# Designing a minibinder against a polymerase nucleotidyl transferase domain

The surface this binder covers combines a helix bearing hydrophobic and charged side chains, a neighbouring strand, and a short helical turn with nearby loops. It belongs to a polymerase nucleotidyl transferase domain-containing protein from Bacteroidota.

The target sequence, possibly one domain of that protein: MSRQEVEHIILNFLKSYNMKRIGIFGSYARNENNQDSDIDILVKFKNTPSLLQLIKIENELSEKLGFKVDLITEGSLKNKRIKEQIKNDLKIIYYA

The starting minibinder, 69 residues long: SEFFNVSDAEFEELREIFFADPAKIDKAIEQFKGEFDHMYDRMSPQDINLYHNLMGKFLALQAEIRKAQ

Modelled complex:
Amino acid sequence: MSRQEVEHIILNFLKSYNMKRIGIFGSYARNENNQDSDIDILVKFKNTPSLLQLIKIENELSEKLGFKVDLITEGSLKNKRIKEQIKNDLKIIYYA
Amino acid sequence: SEFFNVSDAEFEELREIFFADPAKIDKAIEQFKGEFDHMYDRMSPQDINLYHNLMGKFLALQAEIRKAQ
């Protein structure tokens, strides 16, 4: 599956959830991923869905992509150092 | 807040998910804490109580899953 196909699947699936922002980061965004790597997705919803809904979204994306998905909300990030590390890698694929 | 509003039926569904994939509960707890810290200054006392009640249930479930490992 091409990286363009991966991004397309992510966008089409997530756009139904009233998104503000979607980005990809981590080893996948740096082209350093291997068969055991998660695909790391940073999201901002207009209204954050429930934890159950977030887990279901994460699971469905993993199934559609054939990779483990690590879905992280912007609101859950508190550590400034981790935020800066993510910003360095972040590929924004959607703005509302 | 919808994020912290999890019914008893929804929690039982989460229980099934977490037993099927134990690594997810550790992440969920950290995510739950992070969203709480993010929203805290804007939360009602009722919302804060919902958070603490659900966090207690998640921590108990985490312990239960770890014992079953």

All structures and shifts in binding described here come from computation, not experiment. Each mutant is built from and compared with the parent sequence, meaning the best design at that point.

1. What does Ile17Trp do in the binder's first helix? Result: predicted binding is weaker. Ile17 rests against the target's Ile55, whereas the mutant cannot be placed reliably on the target. The large indole ring may not fit a spot that accommodates isoleucine.

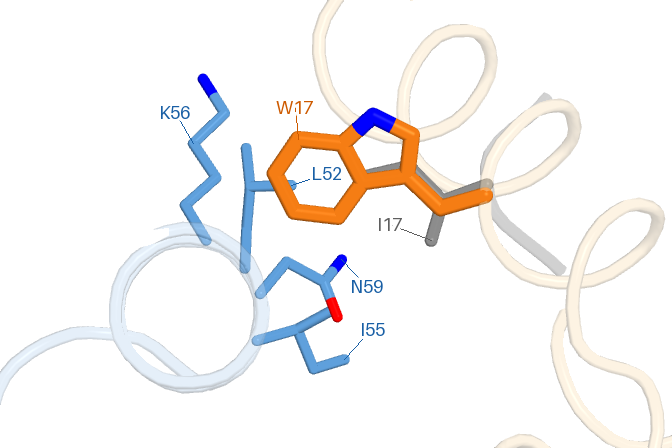
Ile17Trp beside target Leu52, Ile55, Lys56 and Asn59, with the old side chain gray, the new one orange and target residues blue. These views use one predicted model apiece and draw its polar contacts as dashes; a bond that most other predictions lack is treated as absent in the text.

2. How does Gly34Val fare in the second helix? Result: the modelled interface deteriorates. Gly34 only grazes the target's Gly75, Ser76 and Lys78. A branched side chain could crowd this close approach, though the mutant's binding geometry is too uncertain to tell.

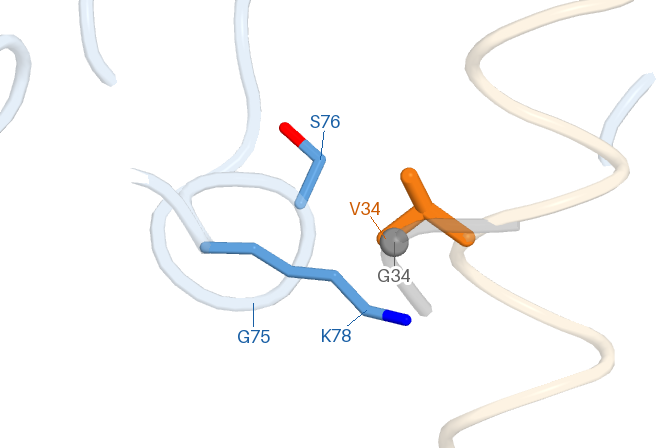
Gly34Val with target Gly75, Ser76 and Lys78.

3. What follows from Glu13Asn in the first helix? Result: the change is predicted to weaken binding. Glu13 lies against the target's Leu52 and forms a salt bridge with its Lys56. No dependable complex emerges for the mutant, but the shorter, neutral asparagine would presumably forfeit that charge pairing.

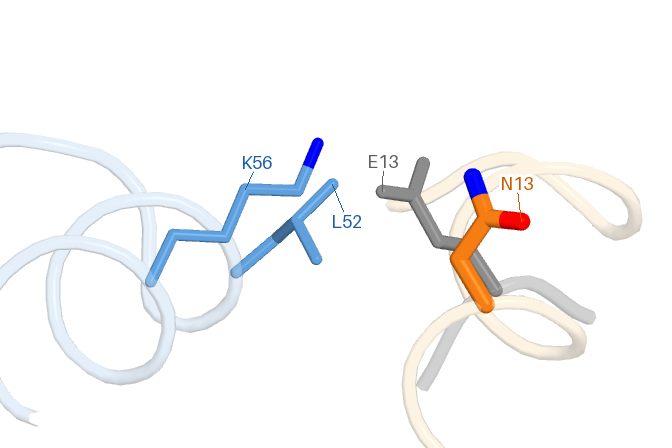
Glu13Asn with target Leu52 and Lys56.

4. What about Gln31Ser in the second helix? Result: this mutant is expected to be a weaker binder. Gln31 contacts the target's Ser76. Serine may be too short to reach it, although the mutant's placement is unresolved.

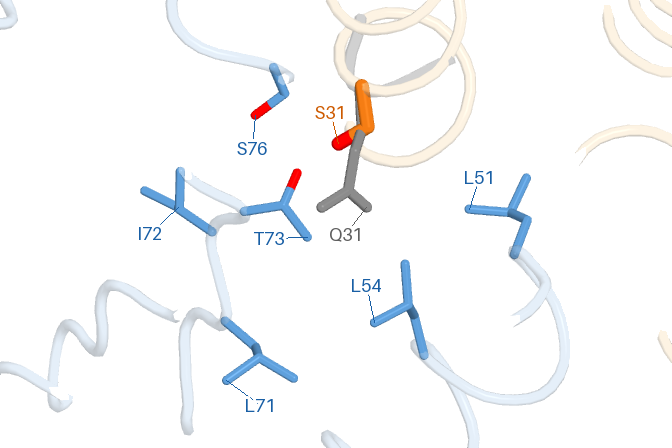
Gln31Ser, overlaid on the parent's pose, with target Leu51, Leu54, Leu71, Ile72, Thr73 and Ser76.

5. How does the first helix take Glu10Tyr? Result: predicted binding weakens. Glu10 leans on the target's Leu52, while the tyrosine version has no trustworthy bound arrangement. An aromatic ring may simply be too bulky here.

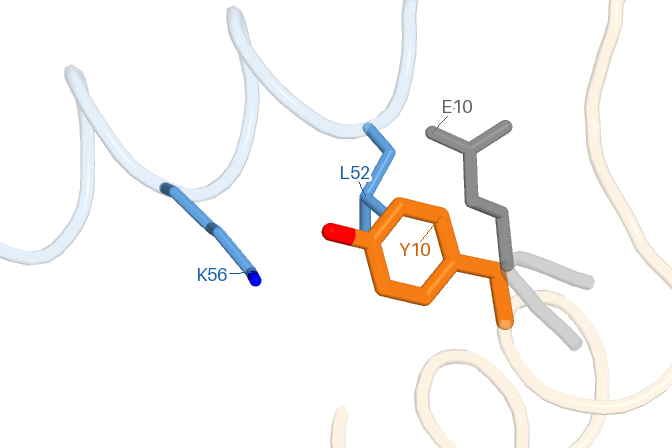
Glu10Tyr near target Leu52 and Lys56.

6. What is the effect of Glu35Ile in the second helix? Result: the modelled interface gets worse. Glu35 sits against the target's Gly75 and Ser76, hydrogen bonding to its Thr73 and the Ser76 backbone. The mutant's contacts are uncertain, but an isoleucine side chain cannot make those bonds, which probably matters.

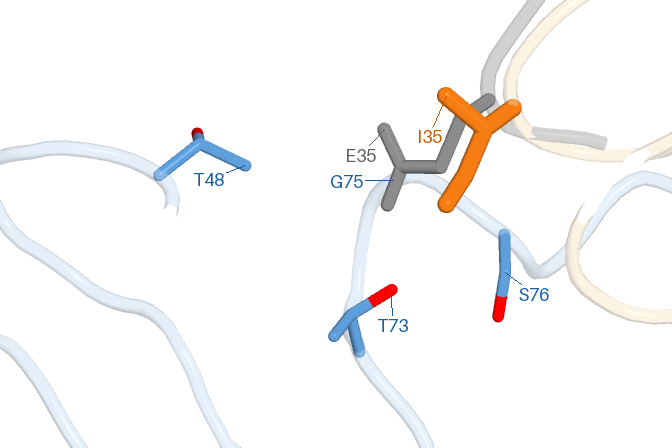
Glu35Ile with target Thr48, Thr73, Gly75 and Ser76.

7. Where does Lys24His, in the same helix, lead? Result: weaker binding is predicted. Lys24 makes a salt bridge to the target's Glu58 and a hydrogen bond to its Asn59. Histidine, shorter and mostly uncharged, likely replaces it poorly, though there is no reliable model of the bound mutant.

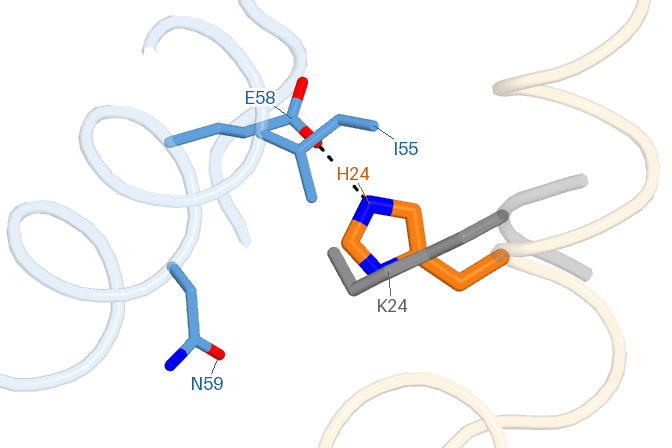
Lys24His beside target Ile55, Glu58 and Asn59.

8. What happens with Gln31Met in the second helix? Result: the modelled interface improves, and this mutant becomes the parent sequence. Methionine touches the target's Ser76 just as glutamine does. It has similar reach without the polar amide, which may suit a partly buried site.

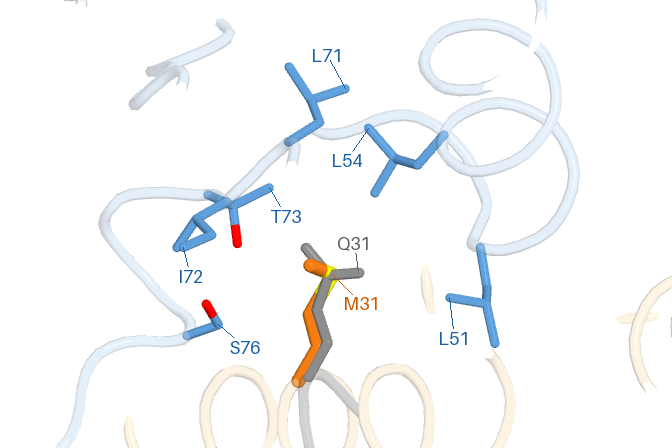
Gln31Met among target Leu51, Leu54, Leu71, Ile72, Thr73 and Ser76.

9. How does Phe58Met play out in the third helix? Result: predicted binding is much stronger, and the change is kept. Both side chains meet the target's Leu51, but the binder's Phe3 now adds a backbone-to-backbone hydrogen bond with that leucine. Replacing a rigid ring with a flexible chain may let the binder settle more closely around it.

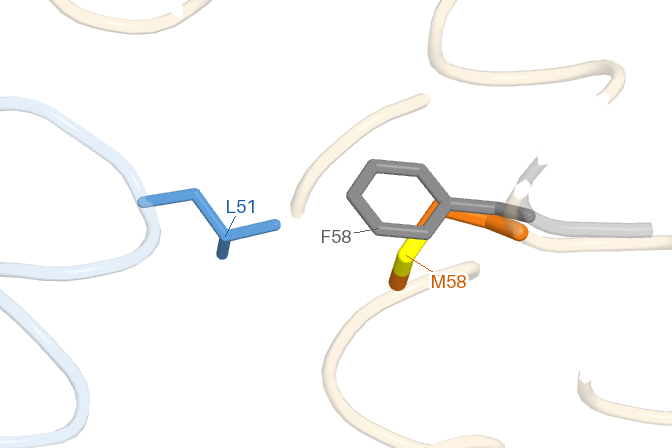
Phe58Met with target Leu51.

10. What comes of Glu10Gly in the first helix? Result: the change is predicted to strengthen binding and joins the parent sequence. Glutamate rests on the target's Leu52, whereas glycine hardly reaches it, so the contacts do not explain the gain. Together with the tyrosine mutant, this suggests that less bulk suits the position.

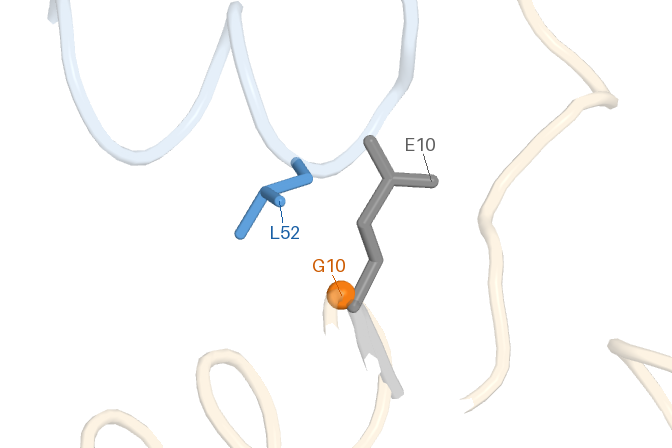
Glu10Gly near target Leu52.

11. What does Met31Arg do in the second helix? Result: the modelled interface deteriorates sharply. Arginine retains the contact with target Ser76, adding salt bridges to Glu58 and Asp70 and a hydrogen bond to the Leu71 backbone. Meanwhile, the binder's Lys27 loses its Glu58 bridge, Leu71 bond and packing against Asp70. Arginine seems mostly to take over existing partners, perhaps at the cost of burying a charge.

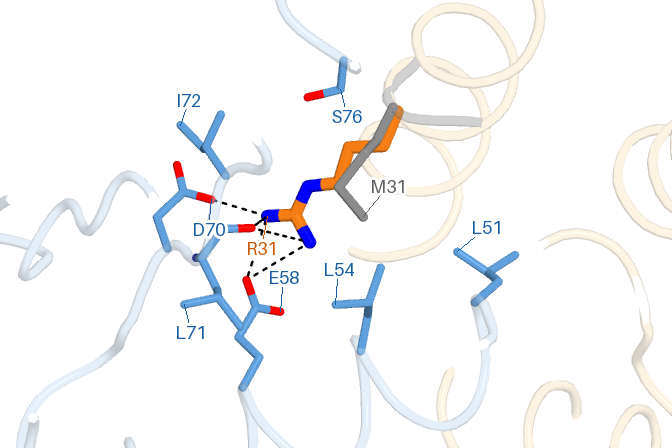
Met31Arg with target residues including Glu58, Asp70, Leu71 and Ser76.

12. And Ala28Arg, a helical turn away? Result: this mutant is expected to be a far weaker binder. Alanine just brushes the target's Leu51 and Ile55; arginine presses on Ile55, pairs with Glu58 and hydrogen bonds to the Leu71 backbone. The binder's Lys27 loses those same polar links, and its Phe3 leaves target Leu54, although Met31 gains target Ile72. A long, charged residue probably crowds this largely hydrophobic spot.

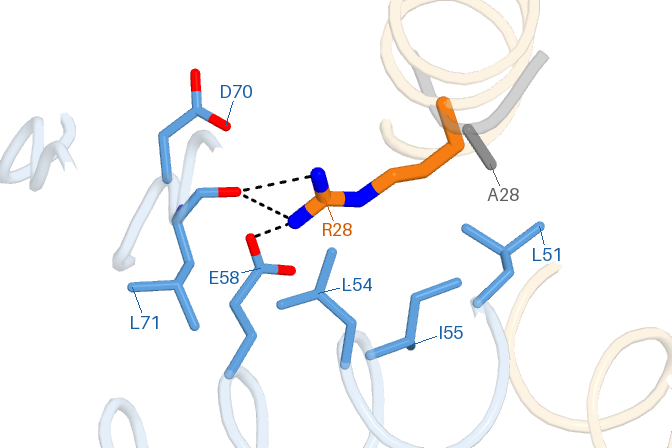
Ala28Arg among target Leu51, Leu54, Ile55, Glu58, Asp70 and Leu71.

13. How does Glu2Val fare in the binder's opening loop? Result: predicted binding is about the same, and the parent sequence stands. Glutamate skims the target's Thr48, Pro49 and Ser50, while valine settles against Ser50. That peripheral contact appears to add little.

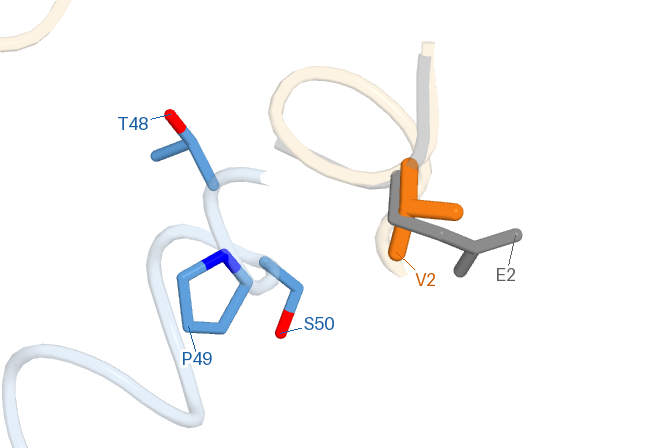
Glu2Val with target Thr48, Pro49 and Ser50.

14. What follows from Lys67Ala in the third helix? Result: the modelled interface is essentially unchanged, so Lys67 stays. Neither residue makes lasting contact with the target, which likely explains the indifference.

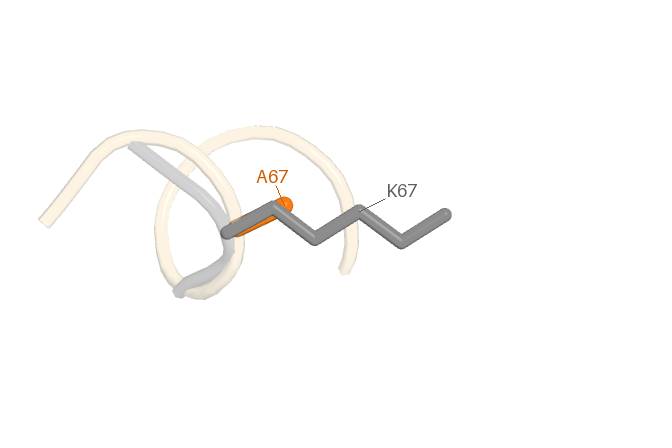
A close view of Lys67Ala on the binder.

15. What about Glu35Tyr in the second helix? Result: the change is predicted to weaken binding greatly. Tyrosine still covers the target's Gly75 and Ser76 and also reaches Thr48, but the hydrogen bonds to Thr73 and the Ser76 backbone disappear. As with isoleucine, nonpolar surface seems a poor substitute for the carboxylate.

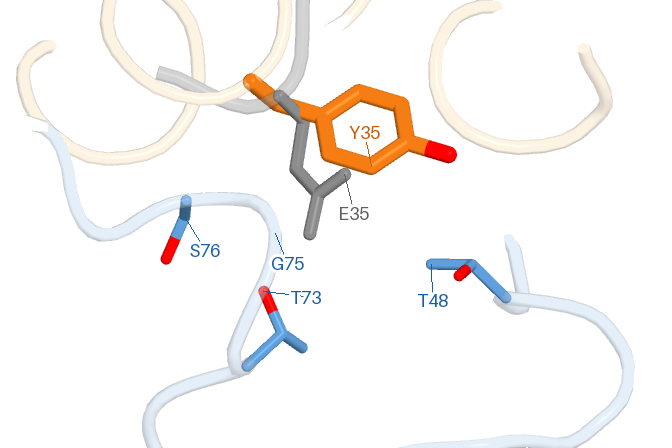
Glu35Tyr beside target Thr48, Thr73, Gly75 and Ser76.

16. What is the effect of Lys27Asn in the same helix? Result: predicted binding holds roughly level, and the change is not kept. Lysine bridges to the target's Glu58 and Asp70 and bonds to its Leu71 backbone; asparagine scarcely reaches Asp70. The binder's Met31 gains contact with target Thr73, possibly compensating. Lost Lys27 contacts alone therefore seem unlikely to explain the two arginine results.

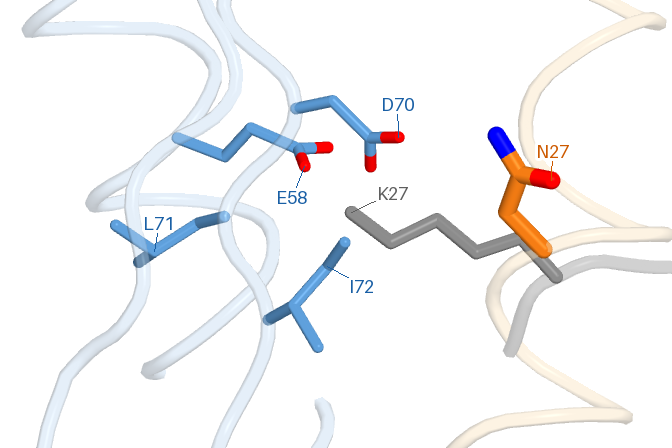
Lys27Asn with target Glu58, Asp70, Leu71 and Ile72.

17. How does the second helix take Phe32Met? Result: the mutant is expected to be a stronger binder and becomes the parent sequence. Either residue lies against the target's Leu51. The binder's Met31 now reaches target Leu54 and Thr73, while its Phe3 lets go of Leu54. Methionine's flexibility may allow the neighbouring side chains to repack.

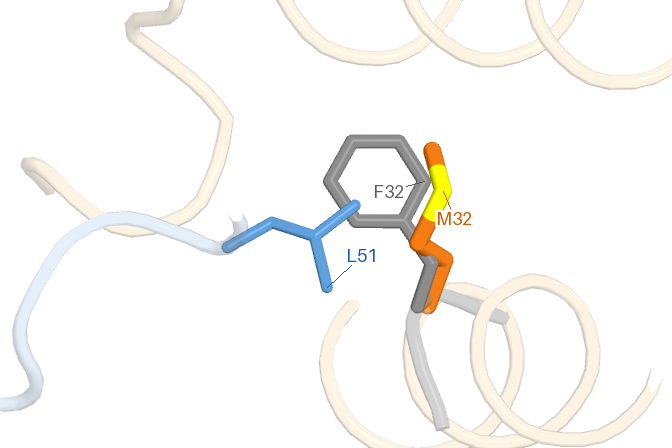
Phe32Met with target Leu51.

The best design in the series carries Glu10Gly/Gln31Met/Phe32Met/Phe58Met. Its interface is modelled with confidence, and its predicted binding is far stronger than that of the starting design.

Its sequence: SEFFNVSDAGFEELREIFFADPAKIDKAIEMMKGEFDHMYDRMSPQDINLYHNLMGKMLALQAEIRKAQ

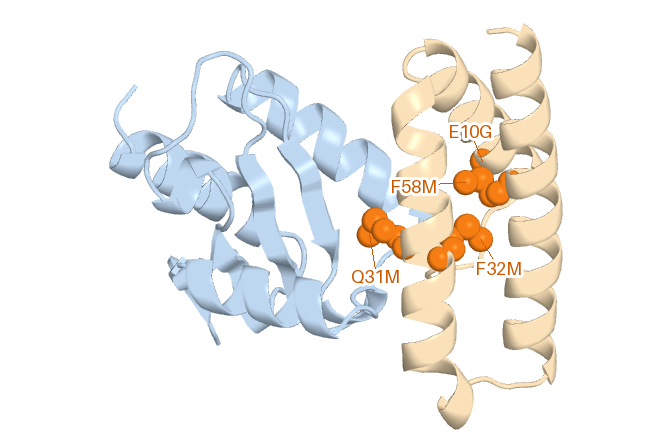
The whole final complex, with the target pale blue, the binder pale orange and side chains that differ from the start as orange spheres.

## What this target wants from a binder

The predictions favor hydrophobic cover for the target's helix. Binder positions 32 and 58 meet target Leu51, and both prefer methionine to phenylalanine, especially 58. The binder's Phe3 adds packing and a backbone hydrogen bond there, Leu14 covers target Leu52, and Ile17 and Phe18 cover target Ile55. At position 31, methionine ranks above glutamine, serine and arginine, spanning target Leu54, Thr73 and Ser76.

Around this core, the models favor long, matched polar side chains: Glu13 for target Lys56, Lys24 for target Glu58 and Asn59, and Glu35 for target Thr73 and the Ser76 backbone. The binder's Asp37 pairs with target Lys78 and its His38 rests on target Gly75, though neither is varied here. Binder positions 2, 27 and 67 tolerate the substitutions tried.

The predictions also favor staying small at binder positions 10, 28 and 34. They argue against tryptophan at 17, arginine at 28 or 31, and trading the hydrogen bonds of Glu35 for hydrophobic bulk.